A binder for the Aspergillus allergen Asp f 15 has to handle two kinds of chemistry at once. The site presents phenylalanine rings, small alanines and a stretch of strand backbone, alongside a glutamine and several positively charged arginines. Covering the greasy parts means displacing water, and any polar group that loses its water needs a new partner.

The target sequence is: MKFTAVLSLLPLLLTSSLAAPVEVEIEERAAAAASTVSWDAKFDVAGSSMTTVACSDGTNGLMTKGYSTFGSLPSFPRIGGAPTIPGWNSPQCGACYSLEYNGRSIYITAIDAAPGGFNIGMTAMNTLTNGQAEALGRLKDIRFGFMRCVNADLNE

The starting design, a 76-residue minibinder, is: SIDDLSPEQRALFEEDLSEMKAMMAYFINEAKQGNAEEQAEEMKKYLEDEPEILEEEYGVTPEEYEEIVAAILASI

Folding the sequences together gives this model.
């Protein structure tokens, strides 16, 4: 689908005549979409090999950037799978996200594919839920967005 | 114009395009799973401010923006 129906609702050419009436309600980029988040304690295991996740090797993989274990990432244990990563060697490997739930936010680094929603460690989920990871399980109404990683590289 | 970006700005710009593509692909995939009208509206809201942001941060012209969006859609 090419979104032709959406364009028909937007009289595209009327806005090109003058930029002055740009009273656009600006949406923050960081809260771009809804998703779910679940937890898996494997992401808390520092010794786990990066070979076990989609962002293992390849041009975009984390091993290629020098990170062979989960614990070698500066953001560990705030790591997990993201639904924006369809599989191995995705350009989104190593991307950083804010996840928001009930007024709380957490930052994570994506290392794996996670169809259907984010999948993060129990430690990260407890930070997001104020200690309620086991009690709540999967959260079904979180907001997420991309953010710059804390620095220009993954060493922080 | 994107032709004028410094190497540092170009790296940040390319990261932003990769994120934009990932979000557009996310919305399209969610639409295929159901509730296509809702996901089309979410995508429209996400993209609503992108031309202004990219123009302010990187000097992306309206013509460059349209080419970027078209290239992303063709690649999804």
């Amino acid at each position: 689908m090419k979104f032709t129906a959406v364009l028909s609702l937007l009289p595209l050419l009327l806005t090109s005549s003058l930029a002055a009436p740009v009273e656009v309600e600006i949406e923050e980029r960081a809260a771009a979409a809804a998703s779910t988040v679940s937890w898996d304690a494997k992401f808390d295991v520092a010794g786990s090999s990066m070979t076990t996740v989609a962002c293992s090797d390849g041009t975009n993989g984390l091993m290629t950037k020098g990170y062979s274990t989960f614990g070698s990432l500066p953001s560990f244990p705030r790591i997990g799978g993201a639904p924006t990563i369809p599989g191995w060697n995705s350009p989104q490997c190593g991307a950083c996200y804010s996840l928001e739930y009930n007024g709380r936010s957490i930052y994570i680094t994506a290392i794996d594919a996670a169809p259907g929603g984010f999948n993060i460690g129990m430690t990260a989920m407890n930070t997001l839920t104020n200690g309620q990871a086991e009690a709540l399980g999967r959260l079904k109404d979180i907001r997420f967005g991309f953010m710059r990683c804390v620095n220009a590289d993954l060493n922080e | 114009s994107i032709d004028d970006l410094s190497p540092e700005q170009r790296a940040l710009f390319e990261e932003d395009l990769s994120e934009m593509k990932a979000m557009m692909a996310y919305f399209i995939n969610e639409a295929k799973q159901g509730n296509a009208e809702e996901q089309a509206e979410e995508m429209k809201k996400y993209l609503e401010d992108e031309p202004e942001i990219l123009e302010e941060e990187y000097g992306v012209t309206p013509e460059e923006y349209e080419e970027i969006v078209a290239a992303i859609l063709a690649s999804i």

Every structure and binding outcome here comes from computation, and nothing has been measured.

In the starting model, the binder's first helix lies across the target's Phe144, Phe146 and Gln92, while acidic side chains from its first and second helices reach the target's Arg29, Arg143 and Arg148. Each round mutates the best design so far and is compared with it. All mutations are in the binder.

## Round 1: Y46M and E48P

The binder is changed by Y46M and E48P, and a large loss of binding is predicted. Tyr46, on the second helix, rests against the target's Ala32, while Glu48 has no lasting contact. The variant cannot be placed reliably on the target. Methionine gives up a flat ring and proline disrupts helical hydrogen bonding, so either could be responsible.

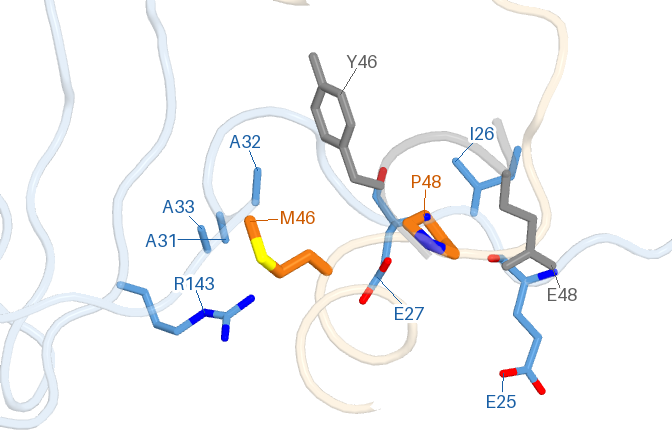
Y46M and E48P on the earlier pose near the target's Ala31, Ala32 and Arg143, with old side chains gray, new ones orange and target residues blue. Throughout, dashed lines are the polar contacts of just the one model drawn; some don't hold up in repeat predictions, and the text doesn't count them.

## Round 2: E19N and E52N

The E19N, E52N variant is expected to gain affinity. The pose shifts, Asn19 lies against the target's Phe146 as Glu19 did, and the binder's Leu12 now meets the target's Arg148. Position 52 has no steady contact before or after. A neutral amide may be cheaper to hold beside an aromatic ring than a charged carboxylate, though the two mutations share the credit. Both are carried forward.

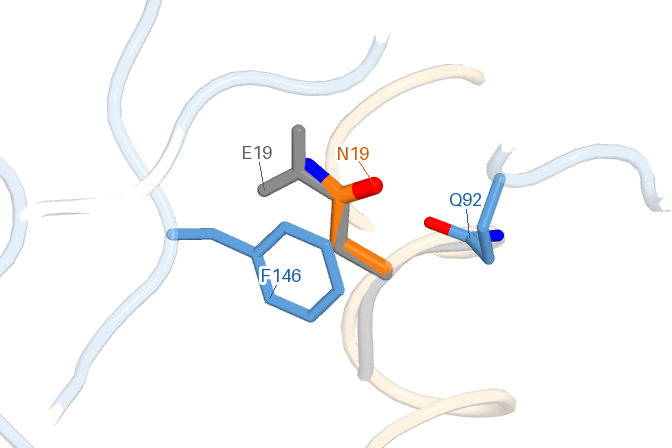
E19N beside the target's Gln92 and Phe146, with the old binder laid onto the new pose.

## Round 3: L12I and A22Y

According to the prediction, L12I with A22Y makes the binder much worse at holding the target. Leu12 touches the target's Arg148, and Ala22 sits against its Gln92 and Phe146. No convincing complex remains. A tyrosine may not fit where a methyl group did, although isoleucine's different branching could also matter.

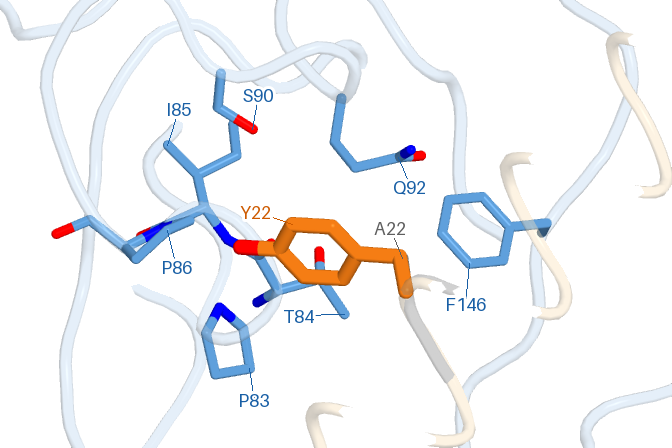
A22Y on the earlier pose, near the target's Pro83, Gln92 and Phe146.

## Round 4: Y46V

Predicted affinity after Y46V stands far below that of the best design so far. Tyr46 has no steady target contact in the current pose, so lost contacts do not explain why the variant's placement becomes uncertain. Perhaps the ring supports the binder's own fold, a job that the small valine would do poorly.

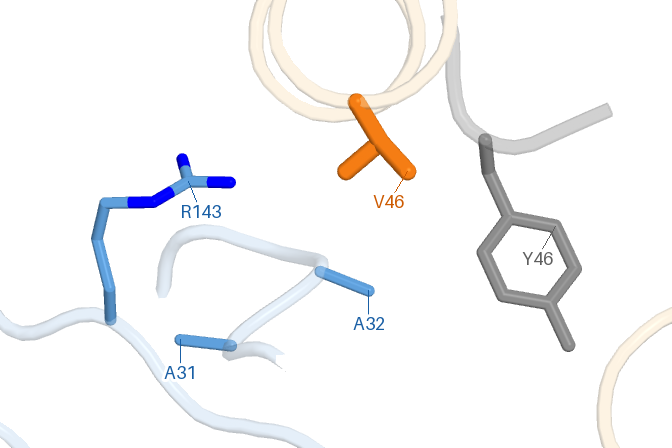
Y46V on the earlier pose, near the target's Ala31, Ala32 and Arg143.

## Round 5: Y26S

Making Y26S brings a severe drop in modelled binding. Tyr26, on the first helix, covers the target's Pro83 and Phe144 and hydrogen-bonds to the backbone of its Ala34. With serine, no dependable pose emerges. Serine keeps a hydroxyl, but it probably lacks both the reach for that bond and the surface to cover the rings.

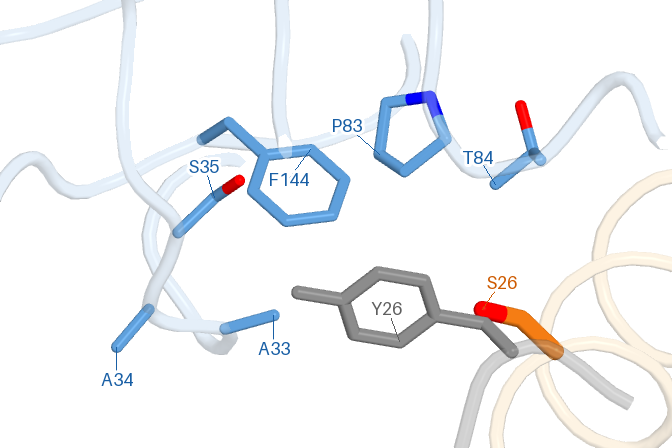
Y26S near the target's Ala34, Pro83 and Phe144.

## Round 6: D16W

The D16W variant is predicted to keep roughly the same affinity. Asp16 forms a salt bridge with the target's Arg148, whereas tryptophan finds no stable partner. As the pose shifts, the binder's Leu12 and Glu15 also lose Arg148, but its Glu57 picks up a salt bridge there and its Glu50 meets the target's Ala31. One acid can apparently stand in for others at this arginine. The mutation is not kept.

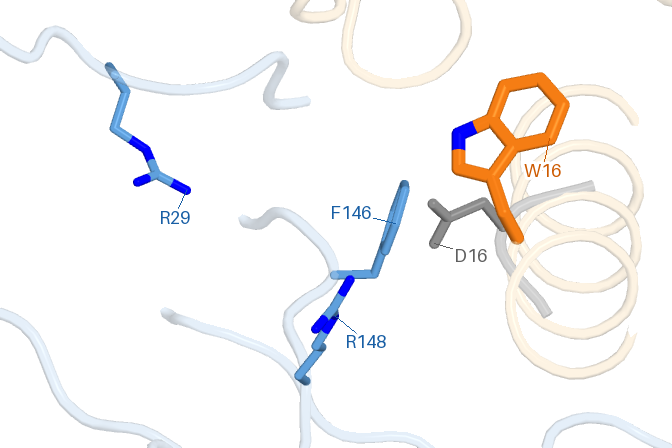
D16W near the target's Arg29, Phe146 and Arg148.

## Round 7: E15F and N19E

By the prediction, E15F with N19E greatly weakens the binder's hold. The first removes a salt bridge to the target's Arg148, and the second puts a charge back beside its Phe146. The variant has no well-defined position on the target. The starting design bound in the model with Glu19, so the reversion alone seems an incomplete explanation.

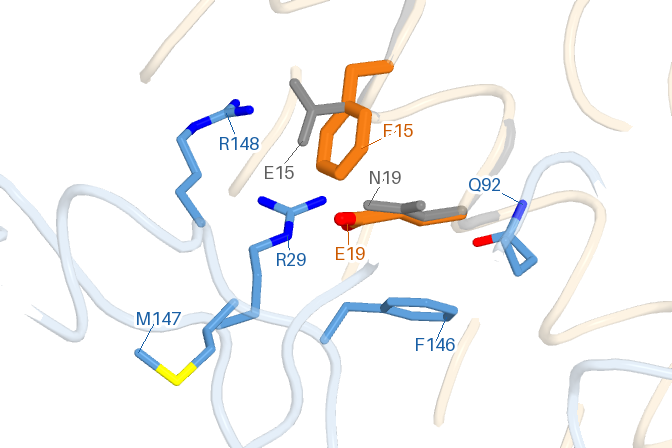
E15F and N19E on the earlier pose, near the target's Gln92, Phe146 and Arg148.

## Round 8: N19L

With N19L, computed affinity falls far below that of the best design so far. Asn19 touches the target's Phe146, which might seem to invite a hydrophobic residue, yet the leucine variant finds no reliable pose. The two side chains are similar in size, which suggests that the flat, polar amide matters here, close to the target's Gln92.

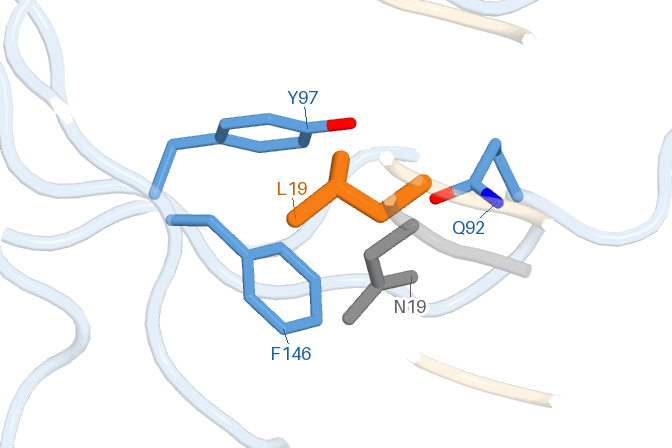
N19L near the target's Gln92, Tyr97 and Phe146.

## Round 9: D16N and I53M

The binder takes D16N and I53M, and its predicted binding is badly impaired. Asp16 pairs with the target's Arg148 and Ile53 only grazes its Arg29, while the variant cannot be placed with confidence. Since D16W removed the same charge at no net cost, the lost salt bridge is not a sufficient explanation, and the cause stays open.

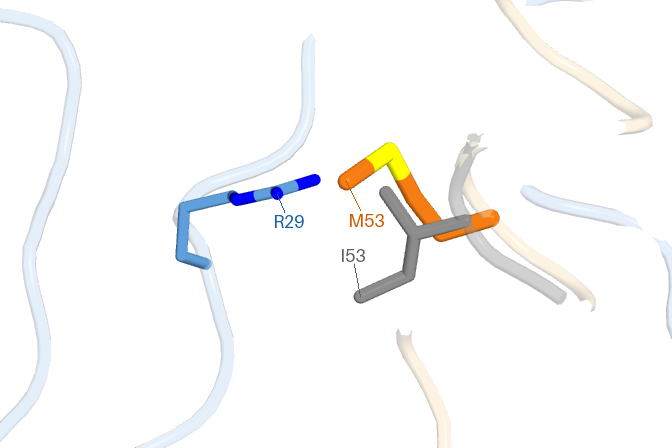
I53M on the earlier pose, beside the target's Arg29.

## Round 10: M23F

The M23F variant is expected to lose much of its affinity. Met23 nestles against the target's Phe144 and Phe146, and with phenylalanine there the model yields no credible complex. Both residues are hydrophobic, so shape is the likely issue: methionine can bend around the target's rings in a way that a rigid ring cannot.

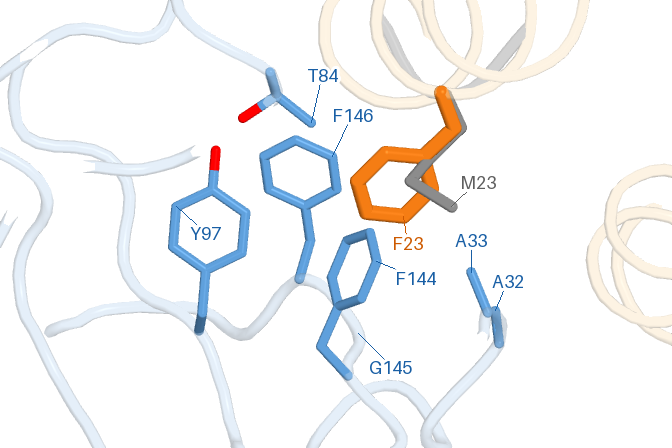
M23F on the earlier pose, near the target's Ala32, Phe144 and Phe146.

## Round 11: L12F

According to the prediction, L12F leaves the binder no better or worse at holding the target. The pose shifts, and Phe12 lies against the target's Arg148 just as Leu12 did. Aromatic rings can interact well with arginine, but this one shows no advantage, and leucine stays.

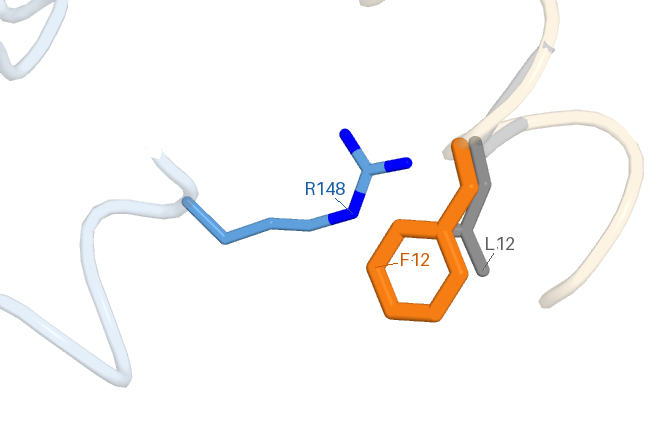
L12F beside the target's Arg148, with the old binder laid onto the new pose.

## Round 12: L12Y and E55Y

Predicted affinity after L12Y and E55Y stands far above that of the best design so far. Tyr12 keeps the contact with the target's Arg148, and position 55, on the second helix, has no steady contact as either residue. The pose shifts, bringing the binder's Tyr26 against the target's Ala33.

Because phenylalanine at position 12 made no difference, a ring alone is unlikely to be the answer. Tyrosine's hydroxyl may help, or Tyr55 may act indirectly, and the contacts do not settle which. Both mutations are carried forward.

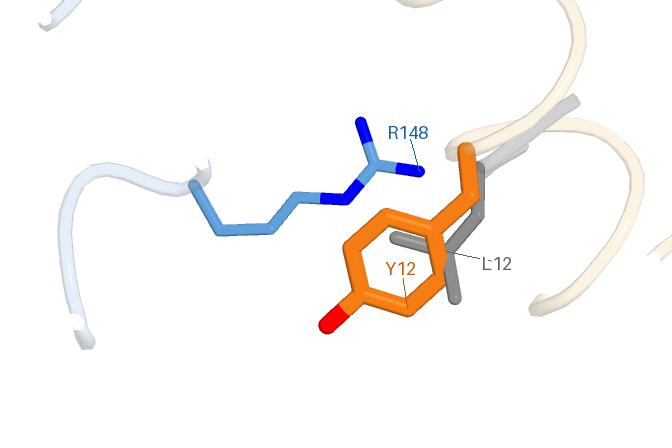
L12Y beside the target's Arg148.

## Round 13: E50L

Changing the binder by E50L causes a large decline in modelled binding. Glu50 forms a salt bridge with the target's Arg29, which leucine cannot replace. In the shifted pose, the binder's Ala22 loses the target's Phe146, and its Tyr46, which had been resting on the target's Ala32, slides to Ala31. The charge pair seems to help keep both helices aligned.

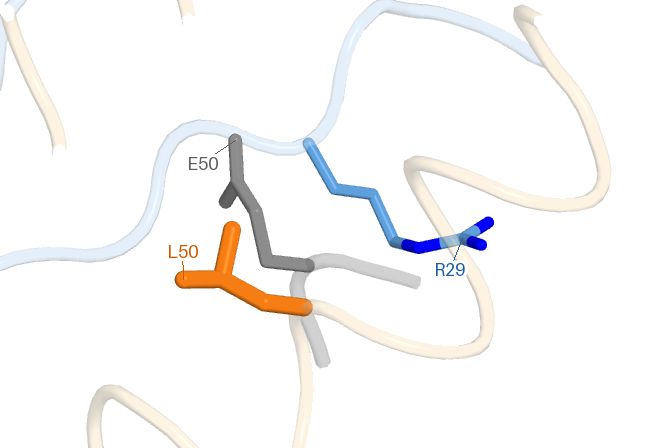
E50L beside the target's Arg29.

## Round 14: S18N and Y26A

The S18N, Y26A variant is predicted to lose affinity heavily, and its position on the target is unresolved. Ser18 hydrogen-bonds to the target's Gln92 through both backbone and side chain. Tyr26 spans the target's Ala33, Pro83 and Phe144 and bonds to the Ala34 backbone. Given Y26S, losing the ring could be enough, so this says little about Asn18.

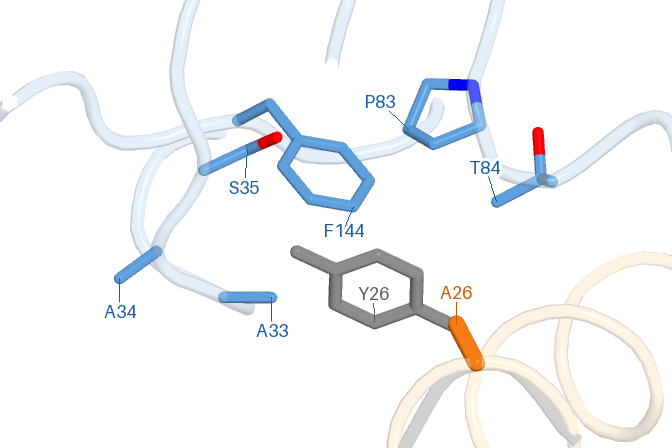
Y26A on the earlier pose, near the target's Ala33, Ala34, Pro83 and Phe144.

## Round 15: F27V

The prediction has F27V making the binder far worse at holding the target. Phe27 covers the target's Ala33, and the valine variant has no trustworthy pose. An alanine offers very little side chain, so the binder probably has to supply the reach and bulk. Valine is also less suited to a helix.

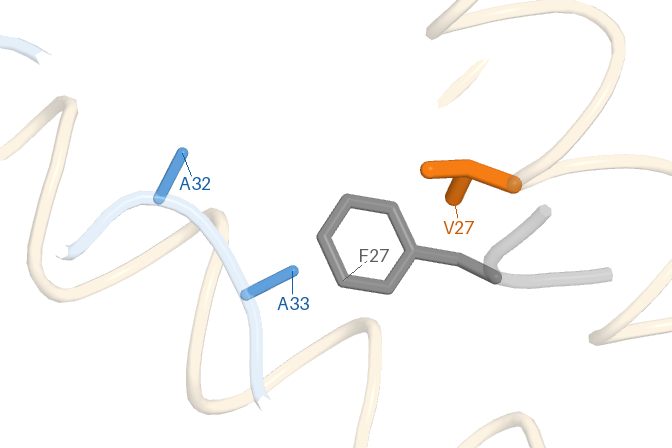
F27V on the earlier pose, near the target's Ala32 and Ala33.

## Round 16: N19L and Y26T

After N19L and Y26T, expected affinity lies far beneath that of the best design so far, with no settled complex. Asn19 now hydrogen-bonds to the target's Gln92 as well as touching its Phe146, and leucine cannot make that bond. Threonine, like serine, is probably too short to replace Tyr26 at the target's Ala34, Pro83 and Phe144. Either change could account for the result.

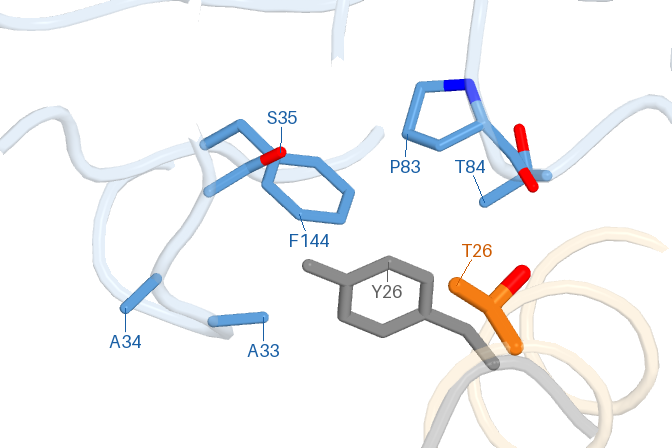
Y26T on the earlier pose, near the target's Ala34, Pro83 and Phe144.

## Round 17: Y58F

The binder is changed by Y58F, and predicted binding improves. Tyr58, on the second helix, hydrogen-bonds to the target's Arg148, whereas Phe58 merely brushes it. The pose shifts and the binder's Tyr26 adds a contact with the target's Thr84. Giving up a hydrogen bond at an arginine that has other partners may let the binder seat better elsewhere. The mutation is carried forward.

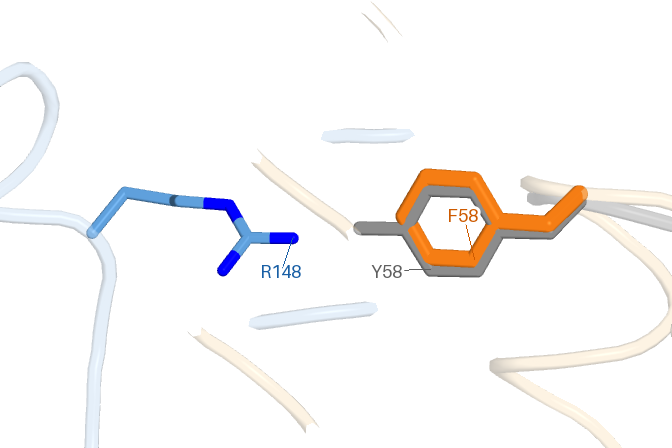
Y58F beside the target's Arg148, with the old binder laid onto the new pose.

## Round 18: N19L and I53W

The N19L, I53W variant is expected to suffer a large loss of affinity. Leucine again removes the amide that bonds to the target's Gln92, and tryptophan adds bulk where Ile53 now fits against the target's Glu28 and Arg29. No reliable pose results. N19L was already damaging alone, so the tryptophan cannot be judged.

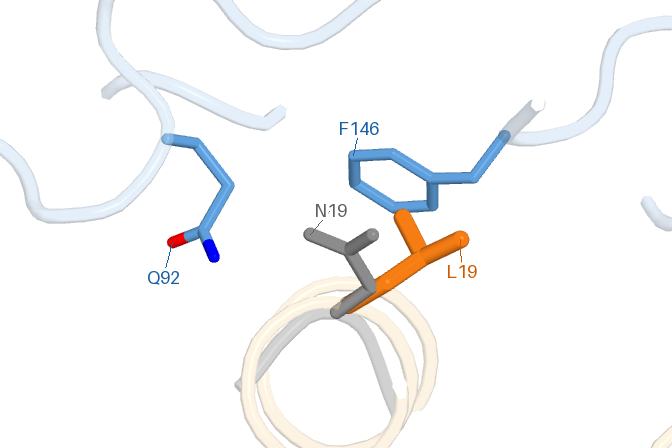
N19L on the earlier pose, near the target's Gln92 and Phe146.

## Round 19: N19S and L54I

According to the prediction, N19S with L54I sharply weakens the hold on the target, and the variant's placement is uncertain. Serine is polar but may be too short to serve the target's Gln92 and Phe146 as Asn19 does. Leu54 only skims the target's Arg29, though isoleucine could disturb the second helix, so the effects cannot be separated.

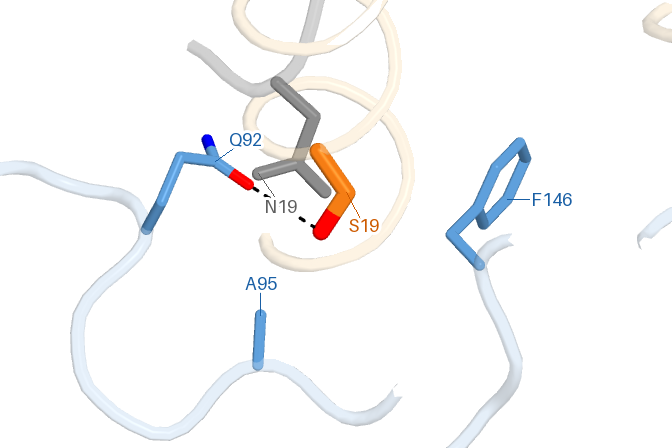
N19S near the target's Gln92, Ala95 and Phe146.

## What this target wants

The best design overall comes from round 17 and carries L12Y, E19N, E52N, E55Y and Y58F. It is predicted to bind far better than the start, with a confidently modelled interface.

Its sequence is: SIDDLSPEQRAYFEEDLSNMKAMMAYFINEAKQGNAEEQAEEMKKYLEDEPNILYEEFGVTPEEYEEIVAAILASI

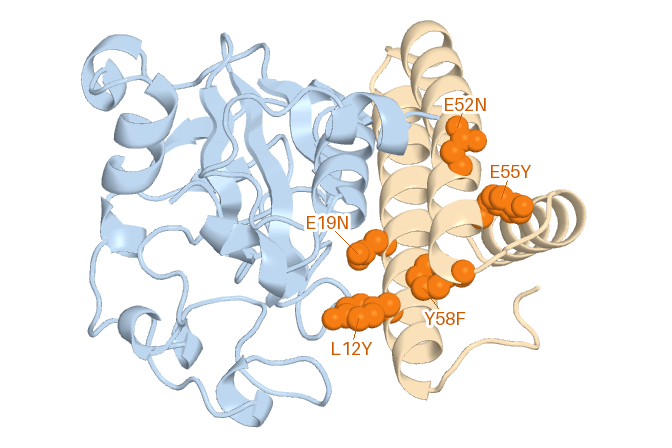
The final complex, with the target pale blue, the binder pale orange and side chains that differ from the start as orange spheres.

The predictions favor a closely fitted first helix. The binder needs tyrosine at 26 to cover the target's Pro83 and Phe144 and reach the Ala34 backbone, a large ring at 27 over the target's Ala33, and flexible methionine at 23 against its phenylalanines. Asparagine is preferred at 19, where it meets both Gln92 and Phe146 of the target. The binder's Ser18 and Ala22 complete this patch, though neither was changed alone.

Around that core, the models pair acids with the target's arginines: Glu50 with Arg29, Glu42 with Arg143, and Glu15, Asp16 and Glu57 with Arg148. Glu50 looks important, while the arrangement at Arg148 seems more adaptable. The predictions also favor phenylalanine at 58, and tyrosines at 12 and 55 as a pair.

The changes to avoid, by these predictions, are shrinking the binder's aromatics at 26, 27 or 46, putting a rigid ring at 23, and placing leucine at 19 or 50.